The target was SarZ, a helix-turn-helix transcriptional regulator from Lactobacillales.

Target sequence: MTTHVHIADQLCFSTYNVNRLFNKFYQEALAPYKLTYSQYLLLTALWENDHQELRDLGEVLHLKSNTLTPLVKRMEQRGWVSRTRPDDKRRLIVNLTDKAKASEEPIHEELATCLGRRHMSYEDYQQALALNQKFIAAFNE

Starting binder, a 115-residue nanobody: QLQLVESGGGLVQAGGSMRLSCAASRNIEYYAVGWHRQAPGKQRELVAKIFYEEINYADSVKGRFTISRDNTKNTVYLQMNSLKVEDTAVYYCAAHLIAVGKTYWGQGTQVTVSS

This is the structural model for those sequences.
């Protein structure tokens, strides 16, 4: 029984602080490529499945079209992706460029190197991921 | 593409020893690398995993198996001692890049322990 709430004991604040620190981590790790975390996530979705419709990328990344469309446009302008409209122009397909395909492994190595410098336990990482997935499922009900 | 090639499997008598090797096509220092095994009719199970100084073993192999790595050769080893018939399985090397959640698998090597 407590008579007041300490900010350090709030799970929501802990999650907020971890997210802030992960953003800083990604900013550092992605700096050689001049990519933001959102841009990296777009590439990650395409590295898994290339040639995706813009709509499907929005669903995968949990991004609305007013965020996703300018993101994709900027990435196209910088040579990371291309946009095509096959058939009757009803679908907008986002595709990896050769630059983007060649960059997957170097970017993954940079992220792994930066993570290695934090000396994070493999077990702790896996447990945190599993708990996050449970929270995501609970909040999406 | 990271490629993993297992070697060192074969036939061995119960109580014997065997050393498996997993050669990677490039530096895997920052990967969590593990050995998994799958016996006939069973699900694939983790046997041993190494990530920097962190090493984990399945209870069924503790004290008998030792995982190690040589980063200069991009190779991870599984030393298997005091082998039992129950250790008979196809052994797979897996490398997990934690930062991105991607896992690469080898093709497997058969280990058969005869009584």
């Amino acid at each position: 029984m407590t008579t007041h709430v300490h900010i350090a004991d709030q799970l929501c604040f802990s999650t907020y602080n971890v997210n802030r620190l992960f953003n800083k981590f990604y900013q550092e790790a992605l700096a050689p490529y001049k990519l933001t975390y959102s841009q990296y996530l777009l590439l990650t979705a395409l590295w898994e499945n290339d040639h995706q419709e813009l709509r499907d990328l929005g669903e995968v990344l949990h991004l609305k079209s007013n965020t996703l469309t300018p993101l994709v446009k900027r990435m196209e302008q910088r040579g990371w992706v291309s946009r095509t409209r096959p058939d009757d122009k009803r679908r907008l397909i986002v595709n990896l460029t050769d630059k983007a395909k060649a960059s997957e492994e170097p970017i993954h190595e940079e992220l792994a190197t930066c993570l290695g410098r934090r000396h994070m336990s493999y077990e702790d990482y896996q447990q945190a991921l599993a708990l996050n997935q449970k929270f995501i499922a609970a909040f999406n009900e | 593409q990271l490629q993993l090639v297992e070697s060192g499997g074969g036939l061995v008598q119960a109580g014997g020893s065997m050393r498996l090797s997993c050669a990677a096509s490039r530096n895997i220092e920052y990967y969590a690398v593990g050995w998994h095994r799958q016996a006939p009719g069973k699900q694939r199970e983790l046997v041993a995993k190494i990530f920097y100084e962190e090493i984990n073993y399945a209870d069924s192999v503790k004290g008998r198996f030792t995982i190690s790595r040589d980063n200069t050769k991009n190779t991870v080893y599984l030393q298997m001692n005091s082998l039992k018939v129950e250790d008979t399985a196809v052994y797979y090397c897996a490398a997990h890049l934690i930062a991105v959640g991607k896992t690469y698998w080898g093709q497997g090597t058969q280990v058969t322990v005869s009584s």

The site was mostly helical, spanning target residues E104 to Q126, with F25, Y26 and Y40 alongside. It offered acidic side chains (E104, E105, E109) and a largely nonpolar surface (L111, A112, L115, G116, Y122, Y125). Numbering runs sequentially along each chain and follows no antibody scheme. All structures and binding outcomes here were computed rather than measured.

## Variant 1: A32M

A32M was flagged for a predicted loss of affinity. In the starting binder, A32 of CDR1 rested against target Y122, but methionine yielded no reliable pose. The longer side chain may have lacked room. The start remained the working design.

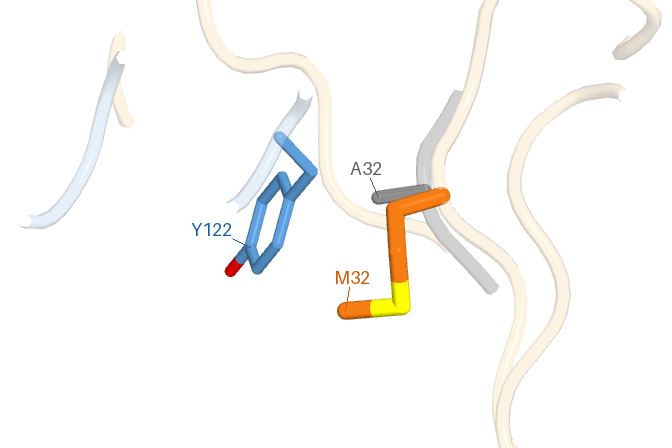
A32M beside target Y122, with the old side chain in gray, the new one in orange and the target in blue. Only one of the repeated predictions is pictured each time, with dashes for its possible hydrogen bonds; the text follows the consensus of the predictions, so the two can differ.

## Variant 2: V100L

Against the working design, V100L was predicted to make a poorer binder. V100 in CDR3 had touched target H108. The leucine variant could not be placed with confidence, so no contacts explained the loss. Valine stayed.

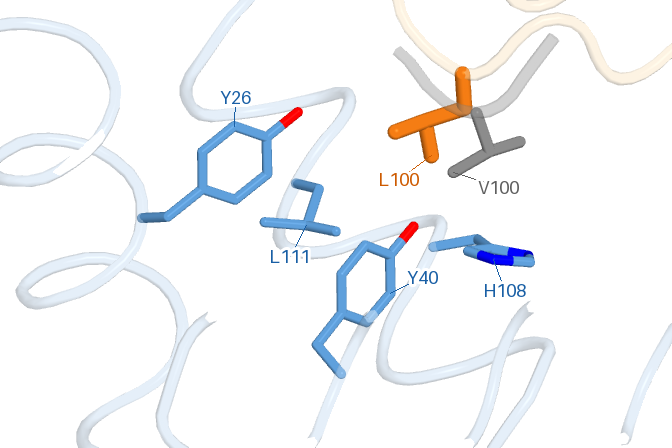
V100L with target Y26, Y40, H108 and L111.

## Variant 3: H96I

With H96I, modelled affinity slipped. H96 in CDR3 had lain against target Y122 and hydrogen-bonded to it. Isoleucine, which branches close to the backbone and has no polar group, gave no trustworthy complex and was dropped.

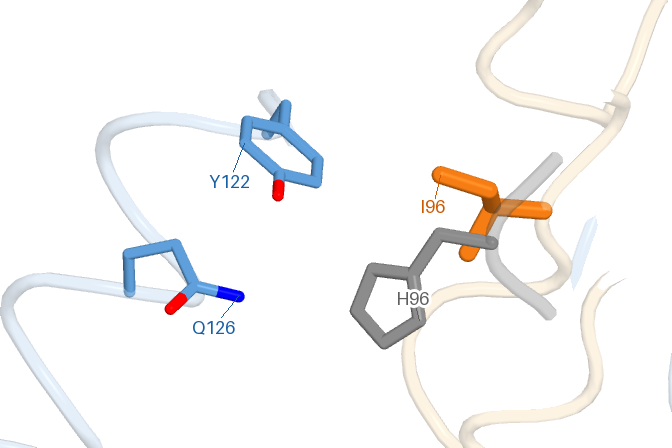
H96I with target Y122 and Q126.

## Variant 4: A32L

The computed effect of A32L on binding was unfavorable. Alanine's contact with target Y122 again gave way to an uncertain pose. Two larger hydrophobic residues had now fared alike, suggesting a tight space, and alanine was kept.

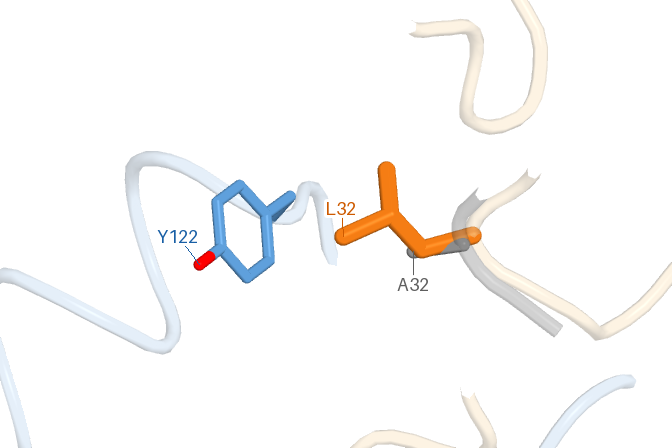
A32L beside target Y122.

## Variant 5: H96V

Predicted affinity after H96V came out lower. Valine removed the ring that had met target Y122, and no dependable pose emerged. Like isoleucine, it is beta-branched, a shape that may suit this position poorly. Histidine stayed.

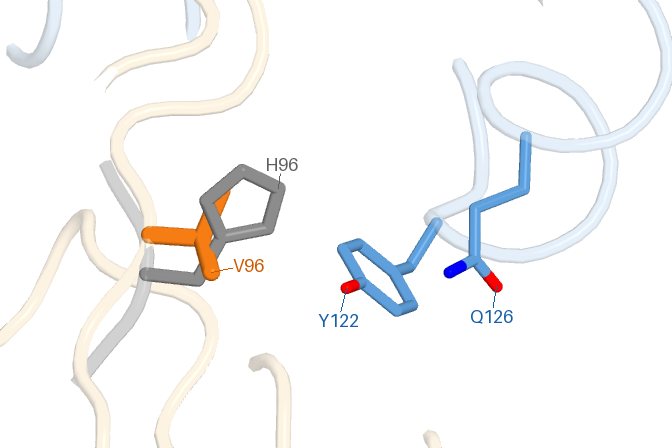
H96V with target Y122 and Q126.

## Variant 6: A99P

A99P registered as a predicted gain in affinity. Alanine in CDR3 had reached only target L111. Proline also met A112 and L115, and its backbone hydrogen-bonded to target Y26, while binder N56 picked up target E123. The extra carbons probably covered the nonpolar helix face more fully. A99P entered the working design.

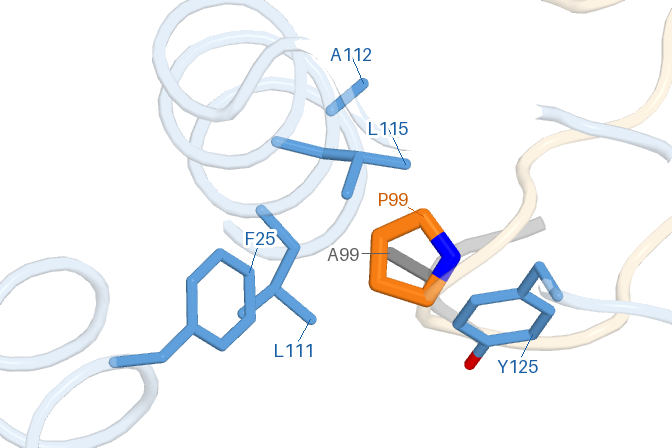
A99P among target F25, L111, A112, L115 and Y125.

## Variant 7: Y52L+I98L

Y52L+I98L was predicted to bind better than the working design. In CDR2, leucine retained tyrosine's contact with target G116. In CDR3, L98 still lay against target L115, Y122 and Y125, though without the backbone hydrogen bond to Y125. Binder N56 lost target E123, and binder P99 lost its bond to target Y26. These contacts did not explain the gain, and neither change was tested alone. Both were carried forward.

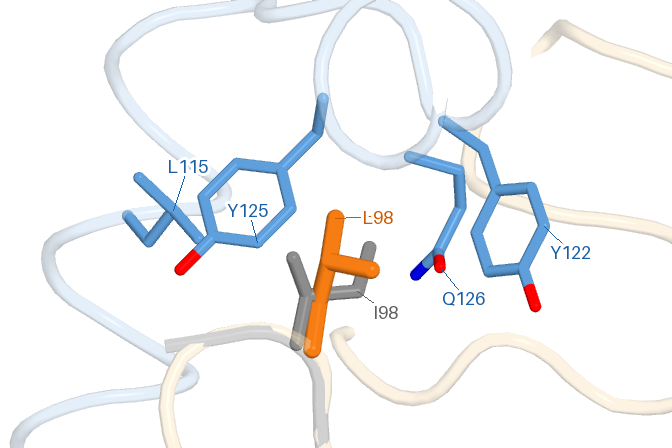
I98L with target L115, Y122, Y125 and Q126.

## Variant 8: K102L

Once K102L was made, computed affinity fell. K102 in CDR3 had formed a salt bridge with target E104, whereas leucine only grazed target H108. Giving up a charge pair for so little packing was the likely cost, and lysine was retained.

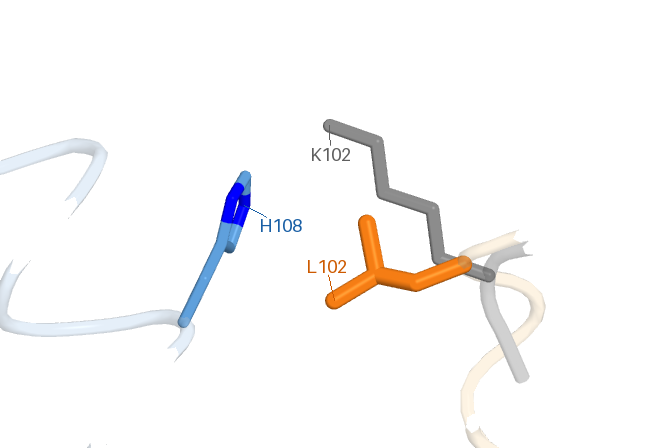
K102L near target H108, with the old binder laid onto the new pose.

## Variant 9: F51Y

F51Y had a favorable predicted effect on binding. Both rings at this CDR2 position leaned on target Y122. The added hydroxyl made no new hydrogen bond to the target, so the reason for the gain was unclear. F51Y joined the working design.

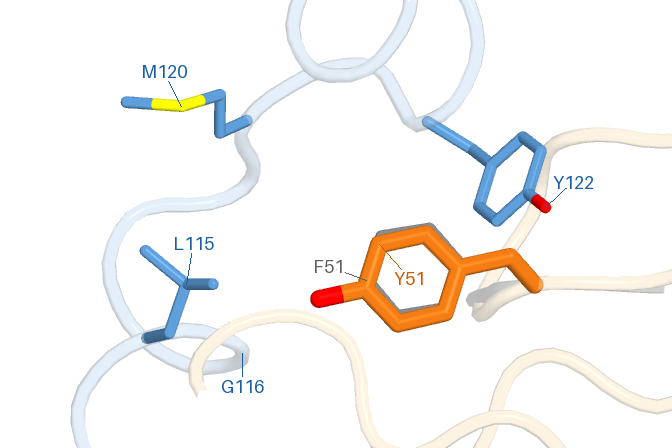
F51Y with target L115, G116, M120 and Y122.

## Variant 10: Y30L

Modelled affinity following Y30L turned out lower. Y30 in CDR1 had spanned target A112, T113 and G116. Leucine missed G116, and neighboring binder Y31 lost its packing against target E109. Glycine leaves a shallow patch on a helix, which a broad ring may cover better. Tyrosine stayed.

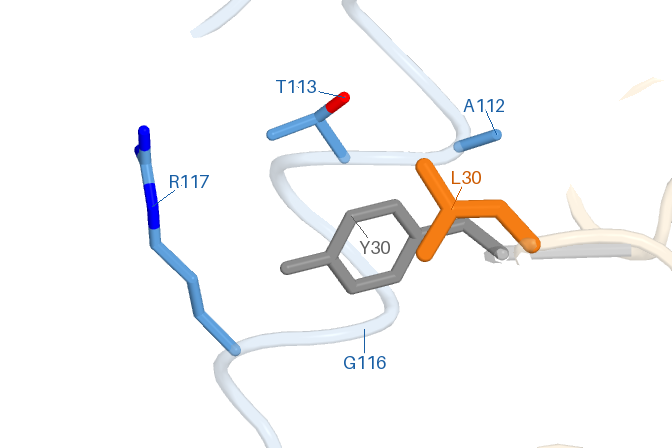
Y30L with target A112, T113, G116 and R117.

## Variant 11: P99V

P99V was marked as making no real difference to predicted affinity. Valine met target L111, A112 and L115 just as proline had. This suggested that proline's advantage over alanine came more from nonpolar bulk than from backbone rigidity. The working design kept proline.

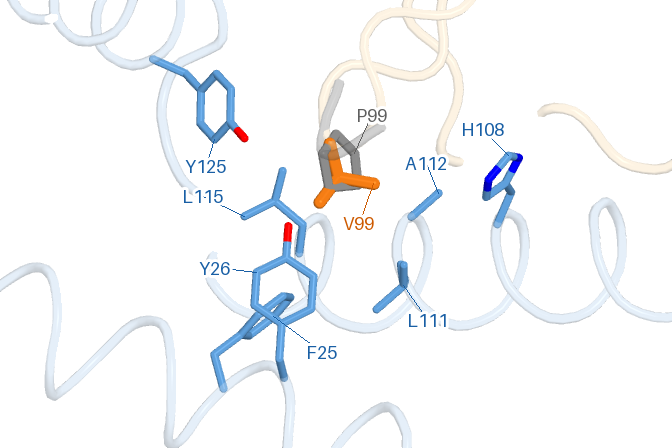
P99V among target F25, Y26, H108, L111, A112, L115 and Y125.

## Variant 12: H96E

Compared with the working design, H96E was expected to bind about equally well. Histidine by now only packed against target Y122, and glutamate exchanged that for a hydrogen bond to it. Binder L97 also lost touch with target H108. The gains and losses may have balanced, and the change was not adopted.

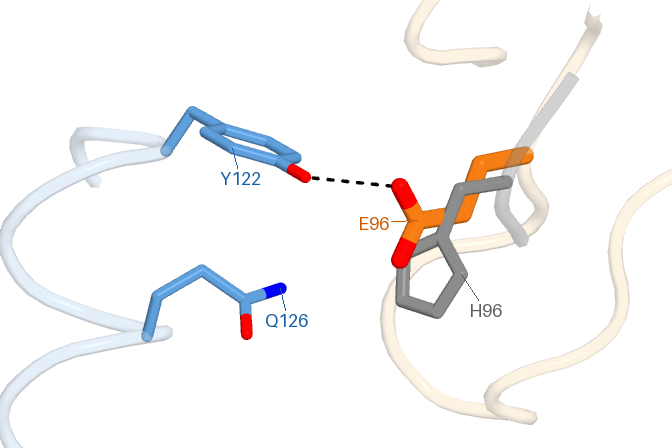
H96E with target Y122 and Q126.

## Variant 13: H96F

With H96F, predicted affinity was preserved. Phenylalanine took over the packing against target Y122, and binder Y104 gained a hydrogen bond to target E105. Both an acid and a nonpolar ring were thus tolerated, pointing to shape over polarity as the trouble with isoleucine and valine, although those had been tried in the starting design. Histidine stayed.

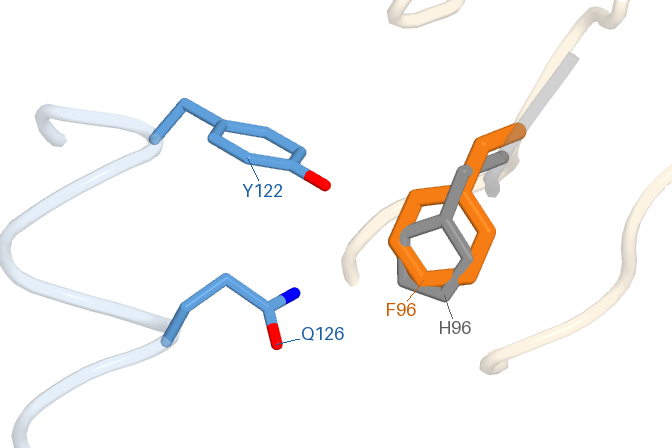
H96F with target Y122 and Q126.

## Variant 14: E54Y+H96V

The modelled effect of E54Y+H96V on binding was unfavorable. E54 in CDR2 had hydrogen-bonded to target S121 and the backbone of Y122 and E123, despite the like charge of E123. Tyrosine instead bonded to the target backbone at H119 and lay against M120 and S121, while binder V96 scarcely reached target Y122.

Binder residues 51 to 53 gained contacts with the same target loop, but binder L98 lost target L115 and binder P99 lost target A112. CDR2 may have gained its grip at the expense of CDR3. Since H96V alone had already fared worse, the loss could not be pinned on E54Y. Neither was kept.

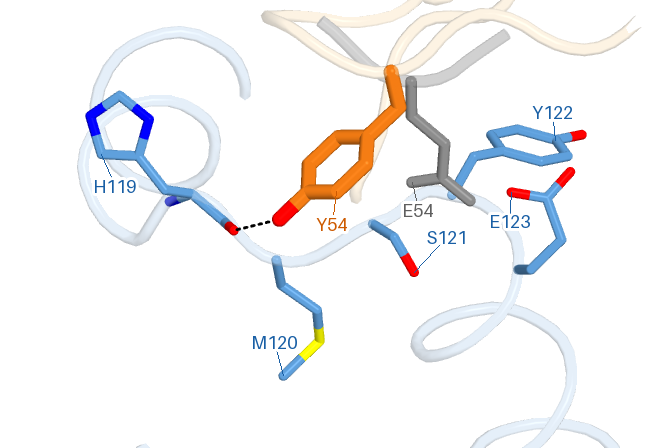
E54Y with target H119, M120, S121, Y122 and E123.

## Variant 15: L97A

Predicted affinity after L97A came out higher. Leucine in CDR3 had contacted target H108 and A112, while alanine only brushed A112. The new contacts appeared in CDR1. Binder Y31 met target A112 and moved its hydrogen bond to the backbone of target E109. Binder R26 gained target P106 but lost its salt bridge to target E105, and binder Q1 lost its backbone bond to E105. The smaller side chain may have let CDR1 settle better against the helix. L97A was carried forward.

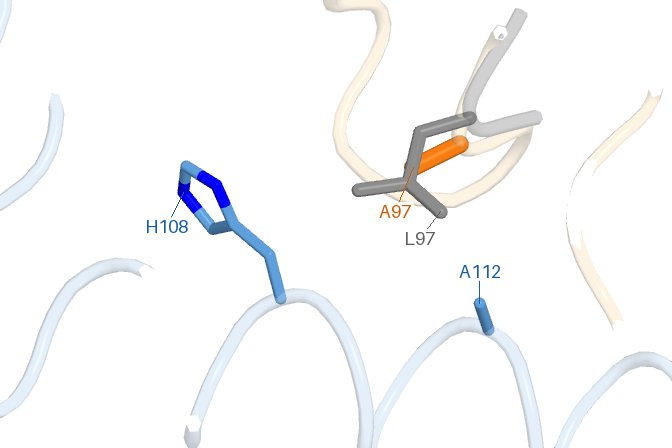
L97A with target H108 and A112.

## Variant 16: Y30F

Y30F was flagged as roughly neutral for computed affinity. Phenylalanine kept the contacts with target A112, T113 and G116, suggesting that the ring mattered more than the hydroxyl. The working design retained tyrosine.

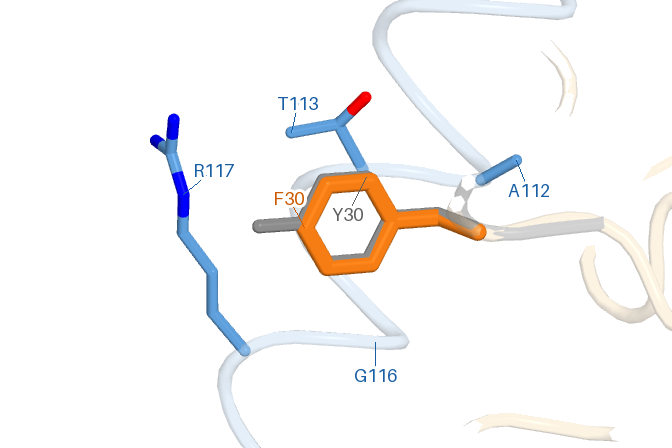
Y30F with target A112, T113, G116 and R117.

## Variant 17: Y30N

Against the working design, Y30N was predicted to weaken binding. Asparagine held target A112 and T113 but missed G116, and binder Y31 lost its packing and hydrogen bond with target E109. Renewed contacts of binder R26 with target E105 and of binder E54 with target S121 apparently did not compensate. As with leucine, the missing ring was the likely cause, and the change was dropped.

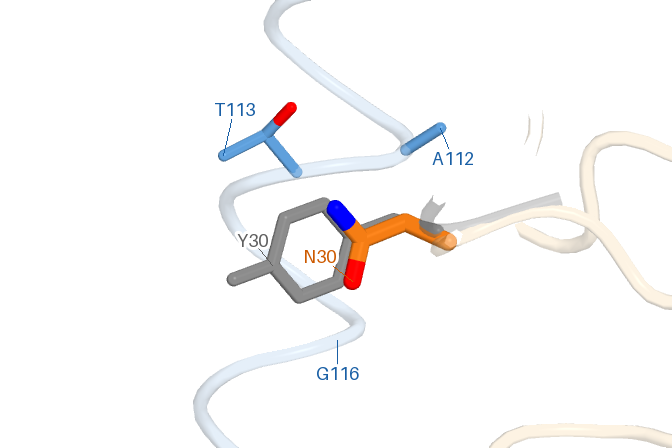
Y30N with target A112, T113 and G116.

## Final design

The best of the series was variant 15, carrying F51Y+Y52L+L97A+I98L+A99P. It was predicted to bind far better than the start, and its interface was modelled with confidence.

Final sequence: QLQLVESGGGLVQAGGSMRLSCAASRNIEYYAVGWHRQAPGKQRELVAKIYLEEINYADSVKGRFTISRDNTKNTVYLQMNSLKVEDTAVYYCAAHALPVGKTYWGQGTQVTVSS

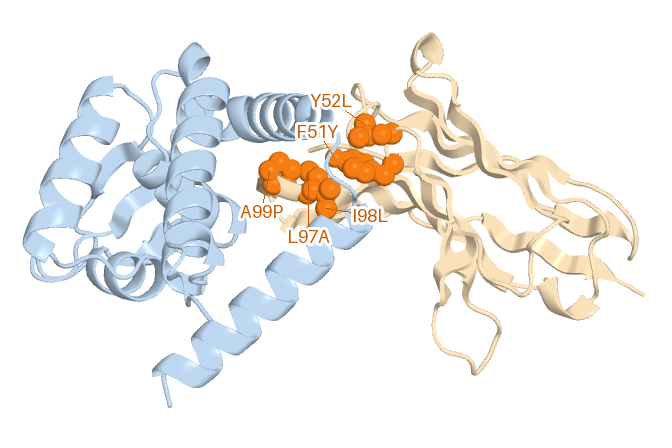
The final complex, with the target in pale blue, the binder in pale orange and side chains that differ from the start as orange spheres.

## What the target wanted

The predictions favored compact nonpolar CDR3 side chains against the target's helices. Binder L98 covered target L115, Y122 and Y125, proline or valine at 99 covered target L111, A112 and L115, and binder V100 met target H108 and L111. Beside them, position 97 did better with alanine than with leucine.

Around this core, they favored an aromatic ring at binder position 30 reaching target G116, tyrosine at 51 and alanine at 32 against target Y122, and lysine at 102 paired with target E104. Binder R26, Y31 and E54 supplied polar contacts and L52 touched target G116, but their separate contributions were untested. Position 96 accepted histidine, glutamate or phenylalanine.

The changes to avoid in the binder, by these predictions, were added bulk at 32, beta-branching at 96, leucine at 100, removal of the ring at 30 and loss of the positive charge at 102.